Side-chain recognition between an antibody Fv and a cupin domain

The target is a cupin type-2 domain-containing protein from Acetobacteraceae.

Target sequence: MSASRTLPPSARPFTRSAEAETTVITAVEGRPLPGPVRLRTLAVTPSMVFVETTFAPGVGSPPHSHADHDSIVYVVRGRMRVTIGGETWEAGPGDAFQHLPGVVHHMEALEETVTVEVKSPPVRTW

Starting Fv, with VH and VL each numbered sequentially: VH: EVQLQQSGAELVRPGASVKLSCTASGFTITDFFMHWVKQRPEQGLEWIGRIYPRNGRTRYAPKFQDKATITADTSSNTAYLQLSSLTSEDTAVYYCTRPSDDDPANLGYWGQGTTLTVSS VL: DIQMTQTTSSLSASLGDRVTISCRASQDILGVLNWYQQKPDGTVKLLIYYADELESGVPSRFSGSGSGTDYSLTISNLEQEDIATYFCQQTYAQNWTFGGGTKVEIK

A model of the two together, with the target as the first chain:
Amino acid sequence: MSASRTLPPSARPFTRSAEAETTVITAVEGRPLPGPVRLRTLAVTPSMVFVETTFAPGVGSPPHSHADHDSIVYVVRGRMRVTIGGETWEAGPGDAFQHLPGVVHHMEALEETVTVEVKSPPVRTW
Amino acid sequence: EVQLQQSGAELVRPGASVKLSCTASGFTITDFFMHWVKQRPEQGLEWIGRIYPRNGRTRYAPKFQDKATITADTSSNTAYLQLSSLTSEDTAVYYCTRPSDDDPANLGYWGQGTTLTVSS
Amino acid sequence: DIQMTQTTSSLSASLGDRVTISCRASQDILGVLNWYQQKPDGTVKLLIYYADELESGVPSRFSGSGSGTDYSLTISNLEQEDIATYFCQQTYAQNWTFGGGTKVEIK
Repeated sequence: MSASRTLPPSARPFTRSAEAETTVITAVEGRPLPGPVRLRTLAVTPSMVFVETTFAPGVGSPPHSHADHDSIVYVVRGRMRVTIGGETWEAGPGDAFQHLPGVVHHMEALEETVTVEVKSPPVRTW
Repeated sequence: EVQLQQSGAELVRPGASVKLSCTASGFTITDFFMHWVKQRPEQGLEWIGRIYPRNGRTRYAPKFQDKATITADTSSNTAYLQLSSLTSEDTAVYYCTRPSDDDPANLGYWGQGTTLTVSS
Repeated sequence: DIQMTQTTSSLSASLGDRVTISCRASQDILGVLNWYQQKPDGTVKLLIYYADELESGVPSRFSGSGSGTDYSLTISNLEQEDIATYFCQQTYAQNWTFGGGTKVEIK
């Protein structure tokens, strides 16, 4: 059984950074994080959600996967070790990577790292 | 109530093709990956690949990339495995599987298996 | 490819015994490991996912443990219905692979 986790669309087409709500998350896809992560939901449309995530050094996600959405991640600043389907890269500012359905992935910030991520459809994974 | 009903045993000749079916009940296949697994006694279990029926996207183990074609018909709630250019190495039991309800990185439900015999 | 090795191909034990089945991965798989039971009639069930999480409906006498490259499945109190072959599987890499299986028989 799968309960709906679709996020409601944003009320307005514009989001000022100071008005975006911050959530401290401690799990992703039901898997505990090795440390707390700061997440801000920047925008939600009927078809996608856009989030910003801040990781302290050594923080990231455990191995996890999902079936119900695609996501693309872009590194705004910092450096992150990302592993996707058993293959590992170091991602820095301007780099992008994707989390396709059914692919186990995990990551670890090597320094303070800020990413943005789009998920489609707009599901809450935290 | 989740069930995966697979088509019956097949006896085919080398060089032919065969298409095996797996009809789901108790769930809609558009909501889950559908996987196929091959079992030979001396070779154990081998993952063939999967399809996400909502969008038709597939992934195959490298060994099966040129051997297997996985498709789905969402209107009949059925997944298919087509095997081409059959040889004796294709003689095996083939299982249709679906992930558990809680995580997609496993094979939570299994069909009864379809025995394929390739004999000249 | 990540190779999964179950060194013990078969074992015999008495009813009520504690049985442990081992599985080794050729590289660190960070606990992304499943255990399956295949009965003699061919019926397959998922027992454990993520190394130690028990699938719904699986008896509590089954448990999983391990990390890195070394994993195990434990049956705390062997019952007649546990006669089966047990397979480990990694799903950490995109090419999913199984161990060779361990057959459990009653002595």

All structures and binding outcomes here are computational predictions, and none has been measured.

The first mutant combines VH p.Tyr52Ala/p.Arg57Phe with VL p.Thr91Asp/p.Tyr92His. In CDR-H2, Tyr52 hydrogen-bonds to the backbone of target Ala67, and Arg57 pairs with target Asp70. In CDR-L3, Thr91 grazes target Val104, while Tyr92 packs and hydrogen-bonds with both target Gly86 and His106. By the score, the mutant is far inferior to the starting design. It has no reliable modelled placement, perhaps because several polar anchors change at once.

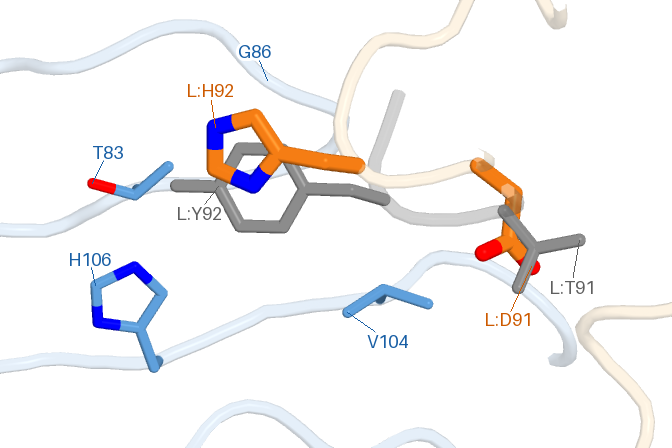
VL p.Thr91Asp/p.Tyr92His beside target Thr83, Gly86, Val104 and His106, with old side chains gray, new ones orange and target residues blue. The close-ups each come from a single predicted structure, whose polar contacts are dashed; the text follows the consensus of the predictions, so the two can differ.

Next comes VL p.Leu30Met/p.Tyr49Phe. Leu30, in CDR-L1, rests on target Pro63 and His106, whereas framework Tyr49 has no lasting target contact. This mutant is superior by the score and becomes the best design so far. Met30 keeps both partners, Phe49 stays uninvolved, and VH Arg57 loses its salt bridge. Flexible methionine may fit the two target rings better, although the contacts do not explain the gain or separate the edits.

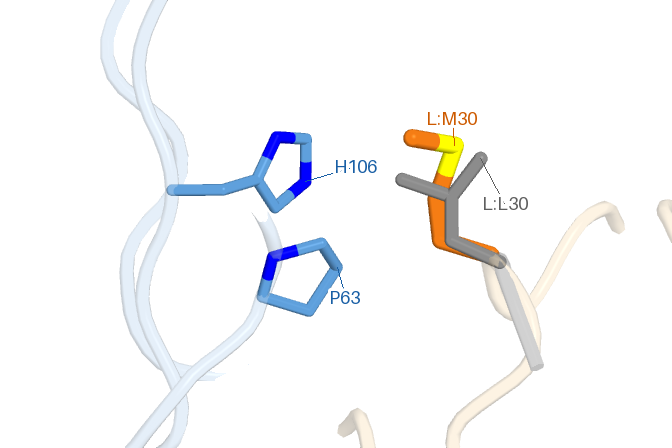
VL p.Leu30Met with target Pro63 and His106.

VH p.Phe33Leu/p.Tyr52Trp/p.Asp103Tyr is then paired with VL p.Thr91Ile. Phe33, in CDR-H1, covers target Pro101 and Gly102, and Tyr52 contacts target Ala67 and Pro101. Asp103, in CDR-H3, brushes target Ser65, as Thr91 does target Val104. The result is far inferior by the score. Leu33 packs only on Pro101, Tyr103 has no stable partner, and Ile91 remains marginal. Trp52 spreads over target His69, Asp70 and Pro101 without the Ala67 hydrogen bond. VH Arg50 also loses its hydrogen bond to Gly102, and VL Glu53 its salt bridge to target Arg31, suggesting that added bulk disturbs the wider fit.

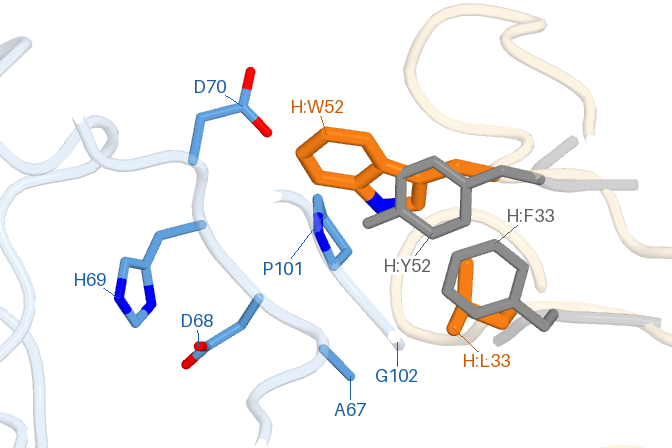
VH p.Phe33Leu/p.Tyr52Trp near target Ala67 to Asp70, Pro101 and Gly102.

In VH p.Tyr52Leu/p.Pro104Leu, the tyrosine contacting target Ala67 and Pro101 is replaced together with a CDR-H3 proline lying against target Ser65, His66, Ala67 and Gly102. The score rates this mutant inferior to the best design so far. Leu52 only skims Pro101, Leu104 retains just His66 and Ala67, and VL Met30 leaves target Pro63. Leucine probably supplies neither tyrosine's polar contact nor proline's compact shape.

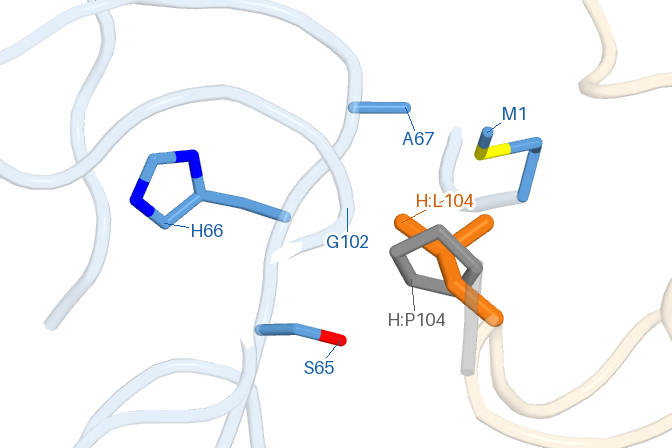
VH p.Pro104Leu with target Met1, Ser65, His66, Ala67 and Gly102.

The following mutant joins VH p.Asp103Leu to VL p.Glu53Arg/p.Tyr92Val/p.Gln94Leu. Asp103 lightly touches target Ser65, and Glu53, in CDR-L2, pairs with target Arg31. Tyr92 holds target Gly86 and His106, and Gln94 packs on target Val103. By the score the combination is far inferior, and no dependable docking arrangement emerges. Placing arginine opposite arginine and removing the aromatic ring from His106 are both plausible causes.

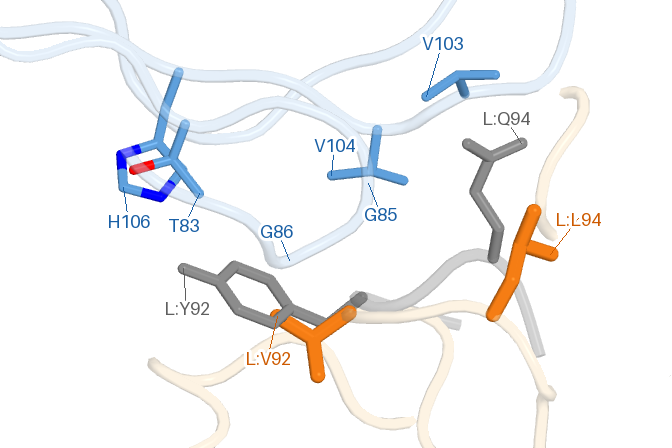
VL p.Tyr92Val/p.Gln94Leu overlaid on the earlier design's pose, with target Thr83, Gly85, Gly86, Val103, Val104 and His106.

VH p.Phe33Arg/p.Asp103His alters the ring over target Pro101 and Gly102 and the acid at the edge of target Ser65. This too is far inferior by the score. Arg33 keeps only Pro101, and His103 makes no sustained contact. The backbone hydrogen bonds from VH Arg50 and Tyr52 disappear, as does the VL Glu53 salt bridge. A long cation may suit this uncharged turn poorly, though losing Asp103 could also matter.

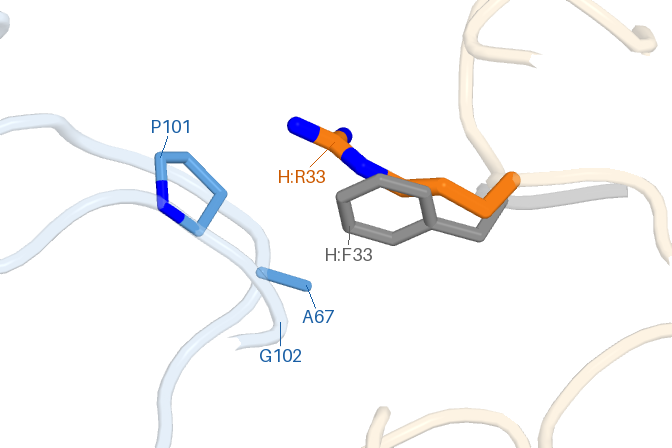
VH p.Phe33Arg near target Ala67, Pro101 and Gly102.

VH p.Arg50Lys with VL p.Glu53Leu changes the residue hydrogen-bonded to the backbone of target Gly102 and the one paired with target Arg31. The mutant is comparable by the score, and the best design so far stays. Lys50 merely brushes Gly102, and Leu53 has no regular partner. Both polar links therefore look dispensable, perhaps because water competes well for them.

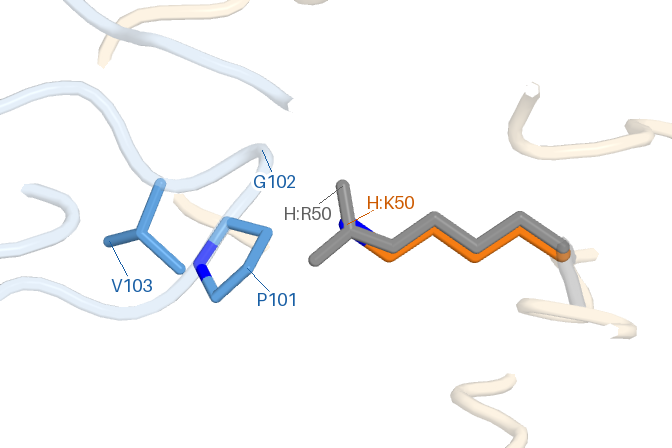
VH p.Arg50Lys beside target Pro101, Gly102 and Val103.

Two tyrosines change in VH p.Tyr52Lys with VL p.Tyr50Asn. The first contacts target Ala67 and Pro101, and the second, in CDR-L2, lies against target Arg31. The score is essentially level, so neither edit is kept. Lys52 preserves the hydrogen bond to the Ala67 backbone but gives up packing on Pro101, while Asn50 scarcely reaches Arg31. Neither site appears to require an aromatic ring.

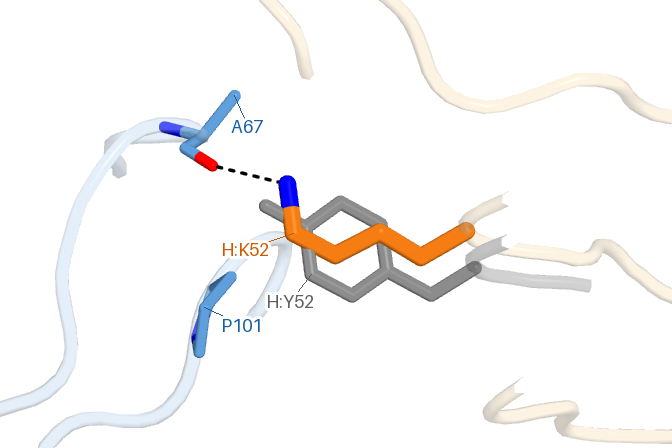
VH p.Tyr52Lys with target Ala67 and Pro101.

Another mutant carries VH p.Arg50Gly/p.Pro104Leu and VL p.Met30Leu/p.Thr91Val. Arg50 bonds to target Gly102, Pro104 fits along target Ser65 to Ala67 and Gly102, Met30 lies on target Pro63 and His106, and Thr91 skims target Val104. It proves far inferior by the score. Gly50 loses contact and Leu104 only grazes Ser65, while Leu30 and Val91 touch what their predecessors did. Elsewhere in VH, Tyr52 packs on Ala67, Arg57 regains target Asp70, and Arg59 bonds to Gly102. These additions apparently cannot offset the losses, including the CDR-H3 packing.

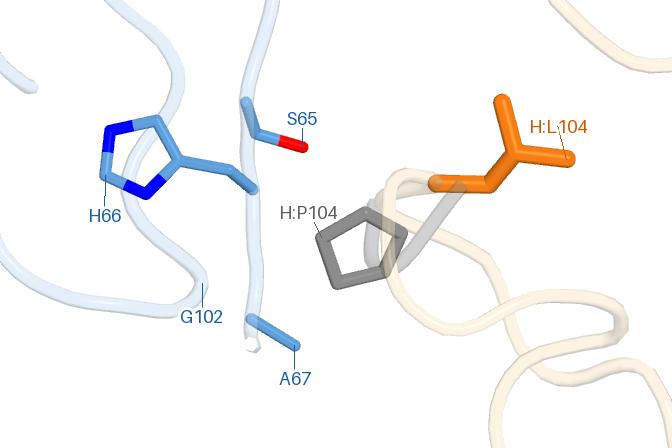
VH p.Pro104Leu against target Ser65, His66, Ala67 and Gly102.

VH p.Phe33Leu is next combined with VL p.Ala93Ser. Phe33 packs on target Pro101 and Gly102, and Ala93, in CDR-L3, lightly touches target Gly85 and Gly86. By the score this pair is superior, and both edits enter the best design so far. Leu33 and Ser93 touch the same respective partners only lightly. VH Tyr52 gains packing on target Ala67, while VH Arg50 loses its Gly102 hydrogen bond. The smaller leucine may let its neighbours settle differently, and its earlier poor showing probably reflects the accompanying edits.

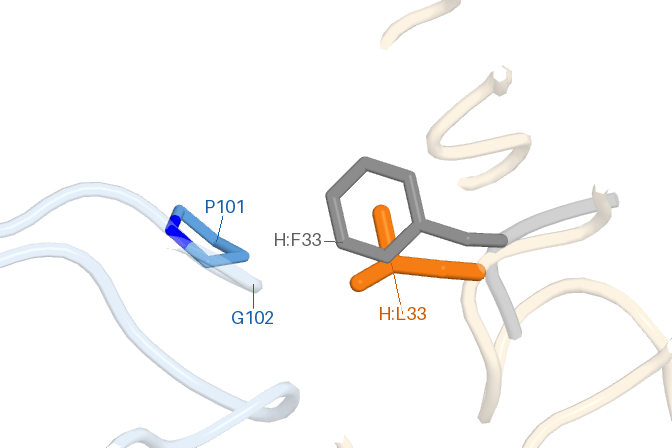
VH p.Phe33Leu with target Pro101 and Gly102.

VH p.Ala105Val with VL p.Ser93Ala changes two small residues. Ala105, in CDR-H3, just reaches target Ser65 and Val104, and Ser93 just reaches target Gly85 and Gly86. The outcome is equivalent by the score, and the edits are set aside. Val105 packs on target Gly102 and Val104, Ala93 stays peripheral, and VL Gln94 gains packing on Gly85. VH Tyr52 stops packing on target Ala67, so gains and losses may cancel.

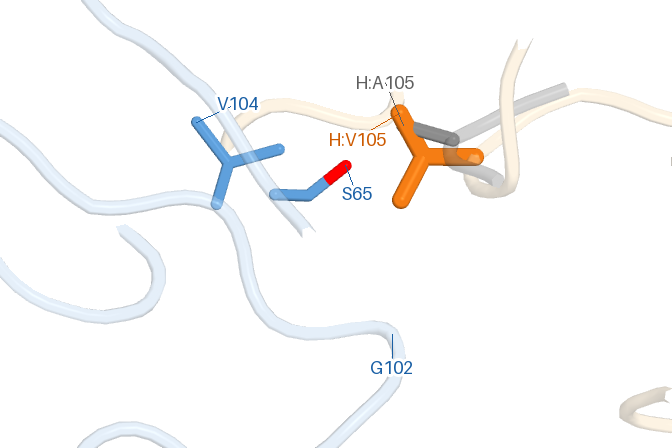
VH p.Ala105Val near target Ser65, Gly102 and Val104.

VH p.Pro104Val with VL p.Tyr50Asn replaces the proline on target Ser65, His66 and Ala67 and the tyrosine on target Arg31. This mutant is inferior by the score. The new VH valine no longer packs on Ser65, and Asn50 hardly meets Arg31. Because the same VL edit was tolerated in an earlier combination, the proline replacement is the likelier cause.

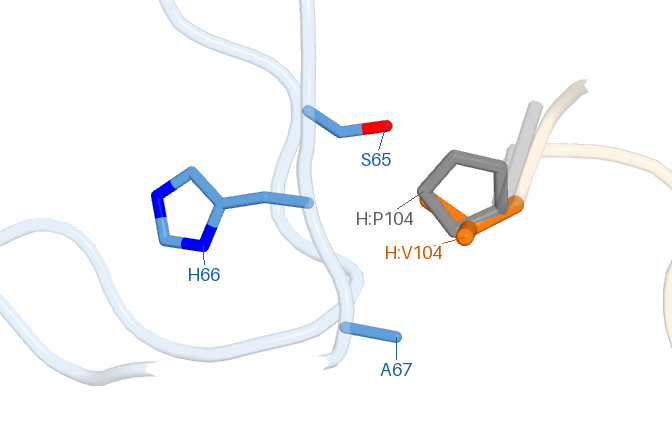
VH p.Pro104Val with target Ser65, His66 and Ala67.

VH p.Asp31Asn/p.Tyr52Glu/p.Ala105Val is then combined with VL p.Ser93Ala. Asp31, in CDR-H1, has no persistent contact, while Tyr52 bonds to target Ala67 and packs on it and target Pro101. Ala105 grazes target Ser65 and Val104, and Ser93 grazes target Gly85 and Gly86. The score places the mutant superior, making it the best design so far. Val105 again packs on target Gly102 and Val104, VL Gln94 packs on Gly85, and Asn31 and Ala93 contribute little contact. Glu52 keeps Pro101 but loses the hydrogen bond and sits near the like charge of target Asp70. Since the edits at VH 105 and VL 93 were neutral together, those at VH 31 and 52 are implicated, yet their contacts offer no explanation.

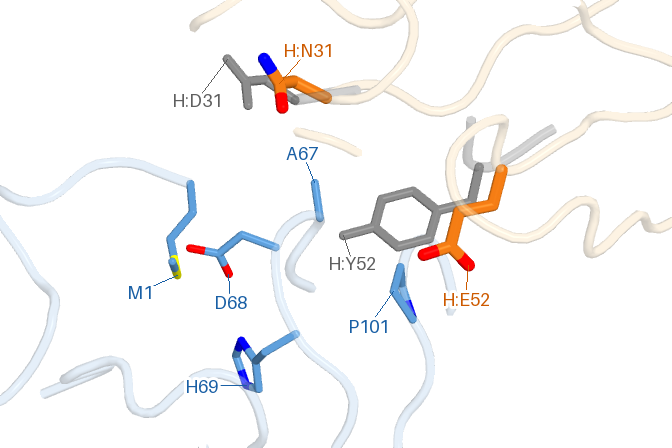
VH p.Asp31Asn/p.Tyr52Glu with target Met1, Ala67, Asp68, His69 and Pro101.

VL p.Tyr92Phe/p.Trp96Asn falls within CDR-L3. Tyr92 packs and hydrogen-bonds with target Gly86 and His106, and Trp96 brushes target Gly102. By the score, the mutant is inferior. Phe92 keeps the backbone bond and packs on Gly86 and target Thr83, but loses His106, while Asn96 has no firm contact. VH Val105 leaves target Val104, and VL Gln94 stops packing on Gly85. The tyrosine hydroxyl probably secures His106, and the tryptophan may support neighbouring loops.

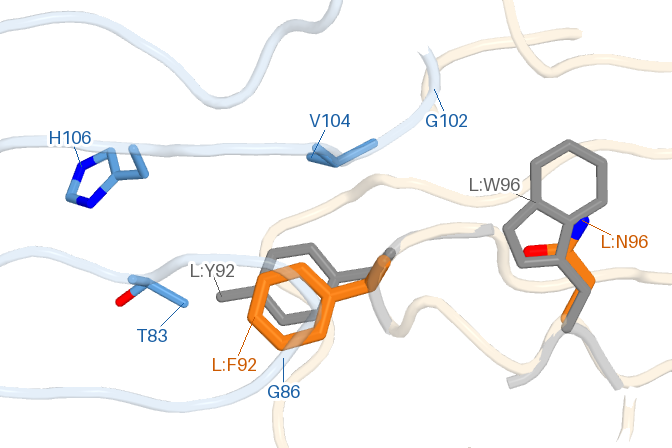
VL p.Tyr92Phe/p.Trp96Asn with target Thr83, Gly86, Gly102, Val104 and His106.

VH p.Asn31Met accompanies VL p.Glu53Tyr/p.Thr91Met/p.Ala93His. Asn31 lacks a steady partner, Glu53 pairs with target Arg31, Thr91 skims target Val104, and Ala93 skims target Gly85 and Gly86. The mutant comes out far inferior by the score. Met31 reaches target Met1 and His93 packs on Gly86, but Tyr53 and Met91 make only glancing contacts. VH Val105 trades target Gly102 for Ser65. Larger side chains in CDR-L3 may crowd the interface, although no single edit can be blamed.

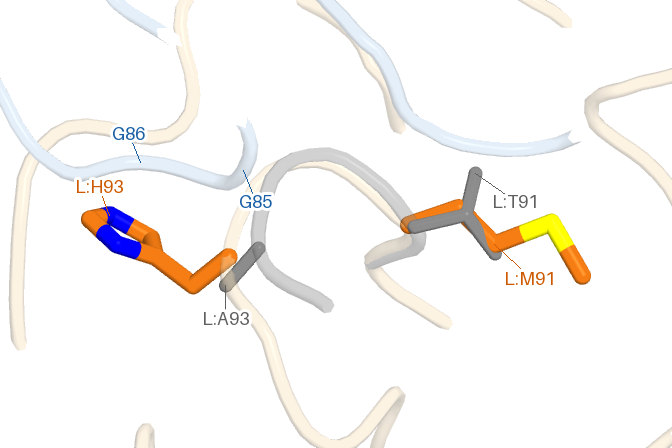
VL p.Thr91Met/p.Ala93His beside target Gly85 and Gly86.

VH p.Pro104Gly/p.Val105Ile changes adjacent CDR-H3 residues, the proline on target Ser65 to Ala67 and the valine on target Gly102 and Val104. It is inferior by the score. Gly104 only brushes Ala67 and Gly102, while Ile105 adds Ser65 to the valine's partners. The backbones of VH Asp102 and Asp103 gain hydrogen bonds to Ala67 and Ser65, respectively. These seemingly fail to repay the loss of proline's packing and rigidity.

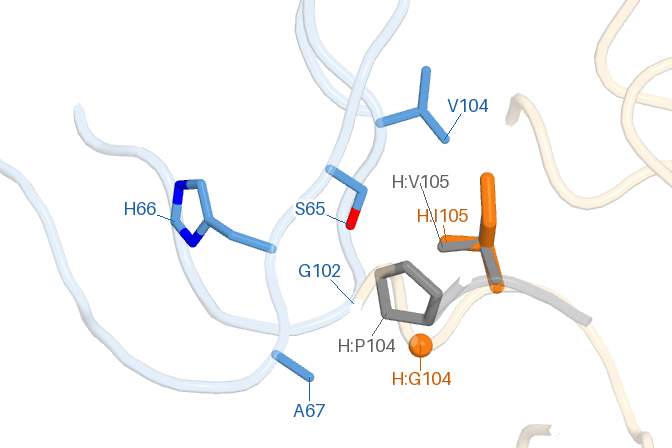
VH p.Pro104Gly/p.Val105Ile with target Ser65, His66, Ala67, Gly102 and Val104.

VH p.Leu33Asn/p.Glu52Tyr replaces two residues that pack on target Pro101, the glutamate also lying near target Asp70. The score finds it inferior to the best design so far. Asn33 hydrogen-bonds to the Pro101 backbone, Tyr52 packs there and restores the bond to target Ala67, and VH Arg57 packs on target Leu100. Nonpolar cover from position 33 may be worth more than these bonds, though reversing the edit at 52 could also account for the decline.

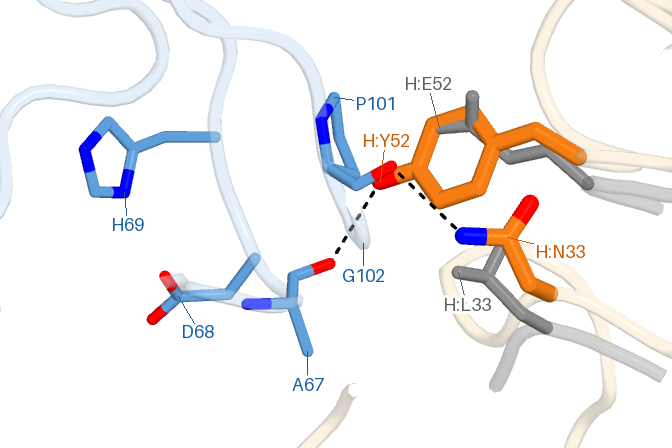
VH p.Leu33Asn/p.Glu52Tyr with target Ala67, Asp68, His69, Pro101 and Gly102.

The best design overall carries VH p.Asp31Asn/p.Phe33Leu/p.Tyr52Glu/p.Ala105Val and VL p.Leu30Met/p.Tyr49Phe. It is far superior to the starting design by the score, and its interface is predicted with confidence.

Final sequence: VH: EVQLQQSGAELVRPGASVKLSCTASGFTITNFLMHWVKQRPEQGLEWIGRIEPRNGRTRYAPKFQDKATITADTSSNTAYLQLSSLTSEDTAVYYCTRPSDDDPVNLGYWGQGTTLTVSS VL: DIQMTQTTSSLSASLGDRVTISCRASQDIMGVLNWYQQKPDGTVKLLIFYADELESGVPSRFSGSGSGTDYSLTISNLEQEDIATYFCQQTYAQNWTFGGGTKVEIK

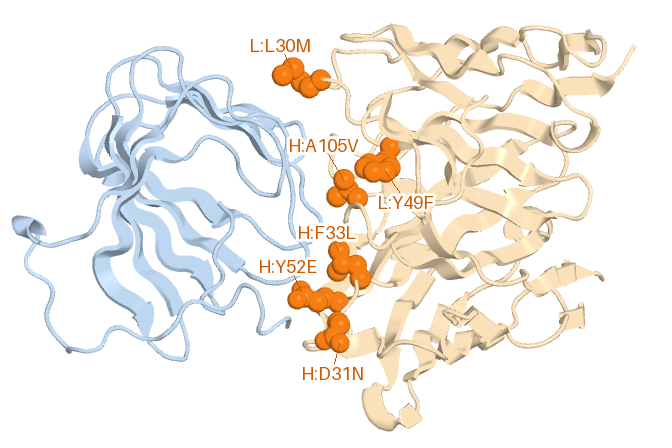
The final complex, with the target pale blue, the Fv pale orange and side chains that differ from the start as orange spheres.

For this target, the predictions favor close packing on its loops, supported by a few polar anchors. They favor proline at VH 104 against target Ser65 to Ala67, and tyrosine at VL 92 to engage target Gly86 and His106. Every mutant replacing either is inferior, though always with other edits present. Moderately sized nonpolar residues suit the surrounding sites: VH Leu33 on target Pro101, VH Val105 on target Gly102 and Val104, VL Met30 on target Pro63 and His106, and VL Val32 on target Pro63 and Val104. VL Gln94 adds a backbone hydrogen bond to target Gly85 and packing on target Val103.

The final model also pairs VH Arg57 with target Asp70 and VL Glu53 with target Arg31, but each salt bridge can be lost without a predicted penalty. VH 52 accepts tyrosine, lysine or glutamate in suitable combinations, and VL 50 need not be aromatic. With the caution that edits came in groups, the predictions favor keeping VL Thr91 and VH Asp103, keeping VL 93 small, and avoiding charged or polar side chains at VH 33 and a positive charge opposite target Arg31.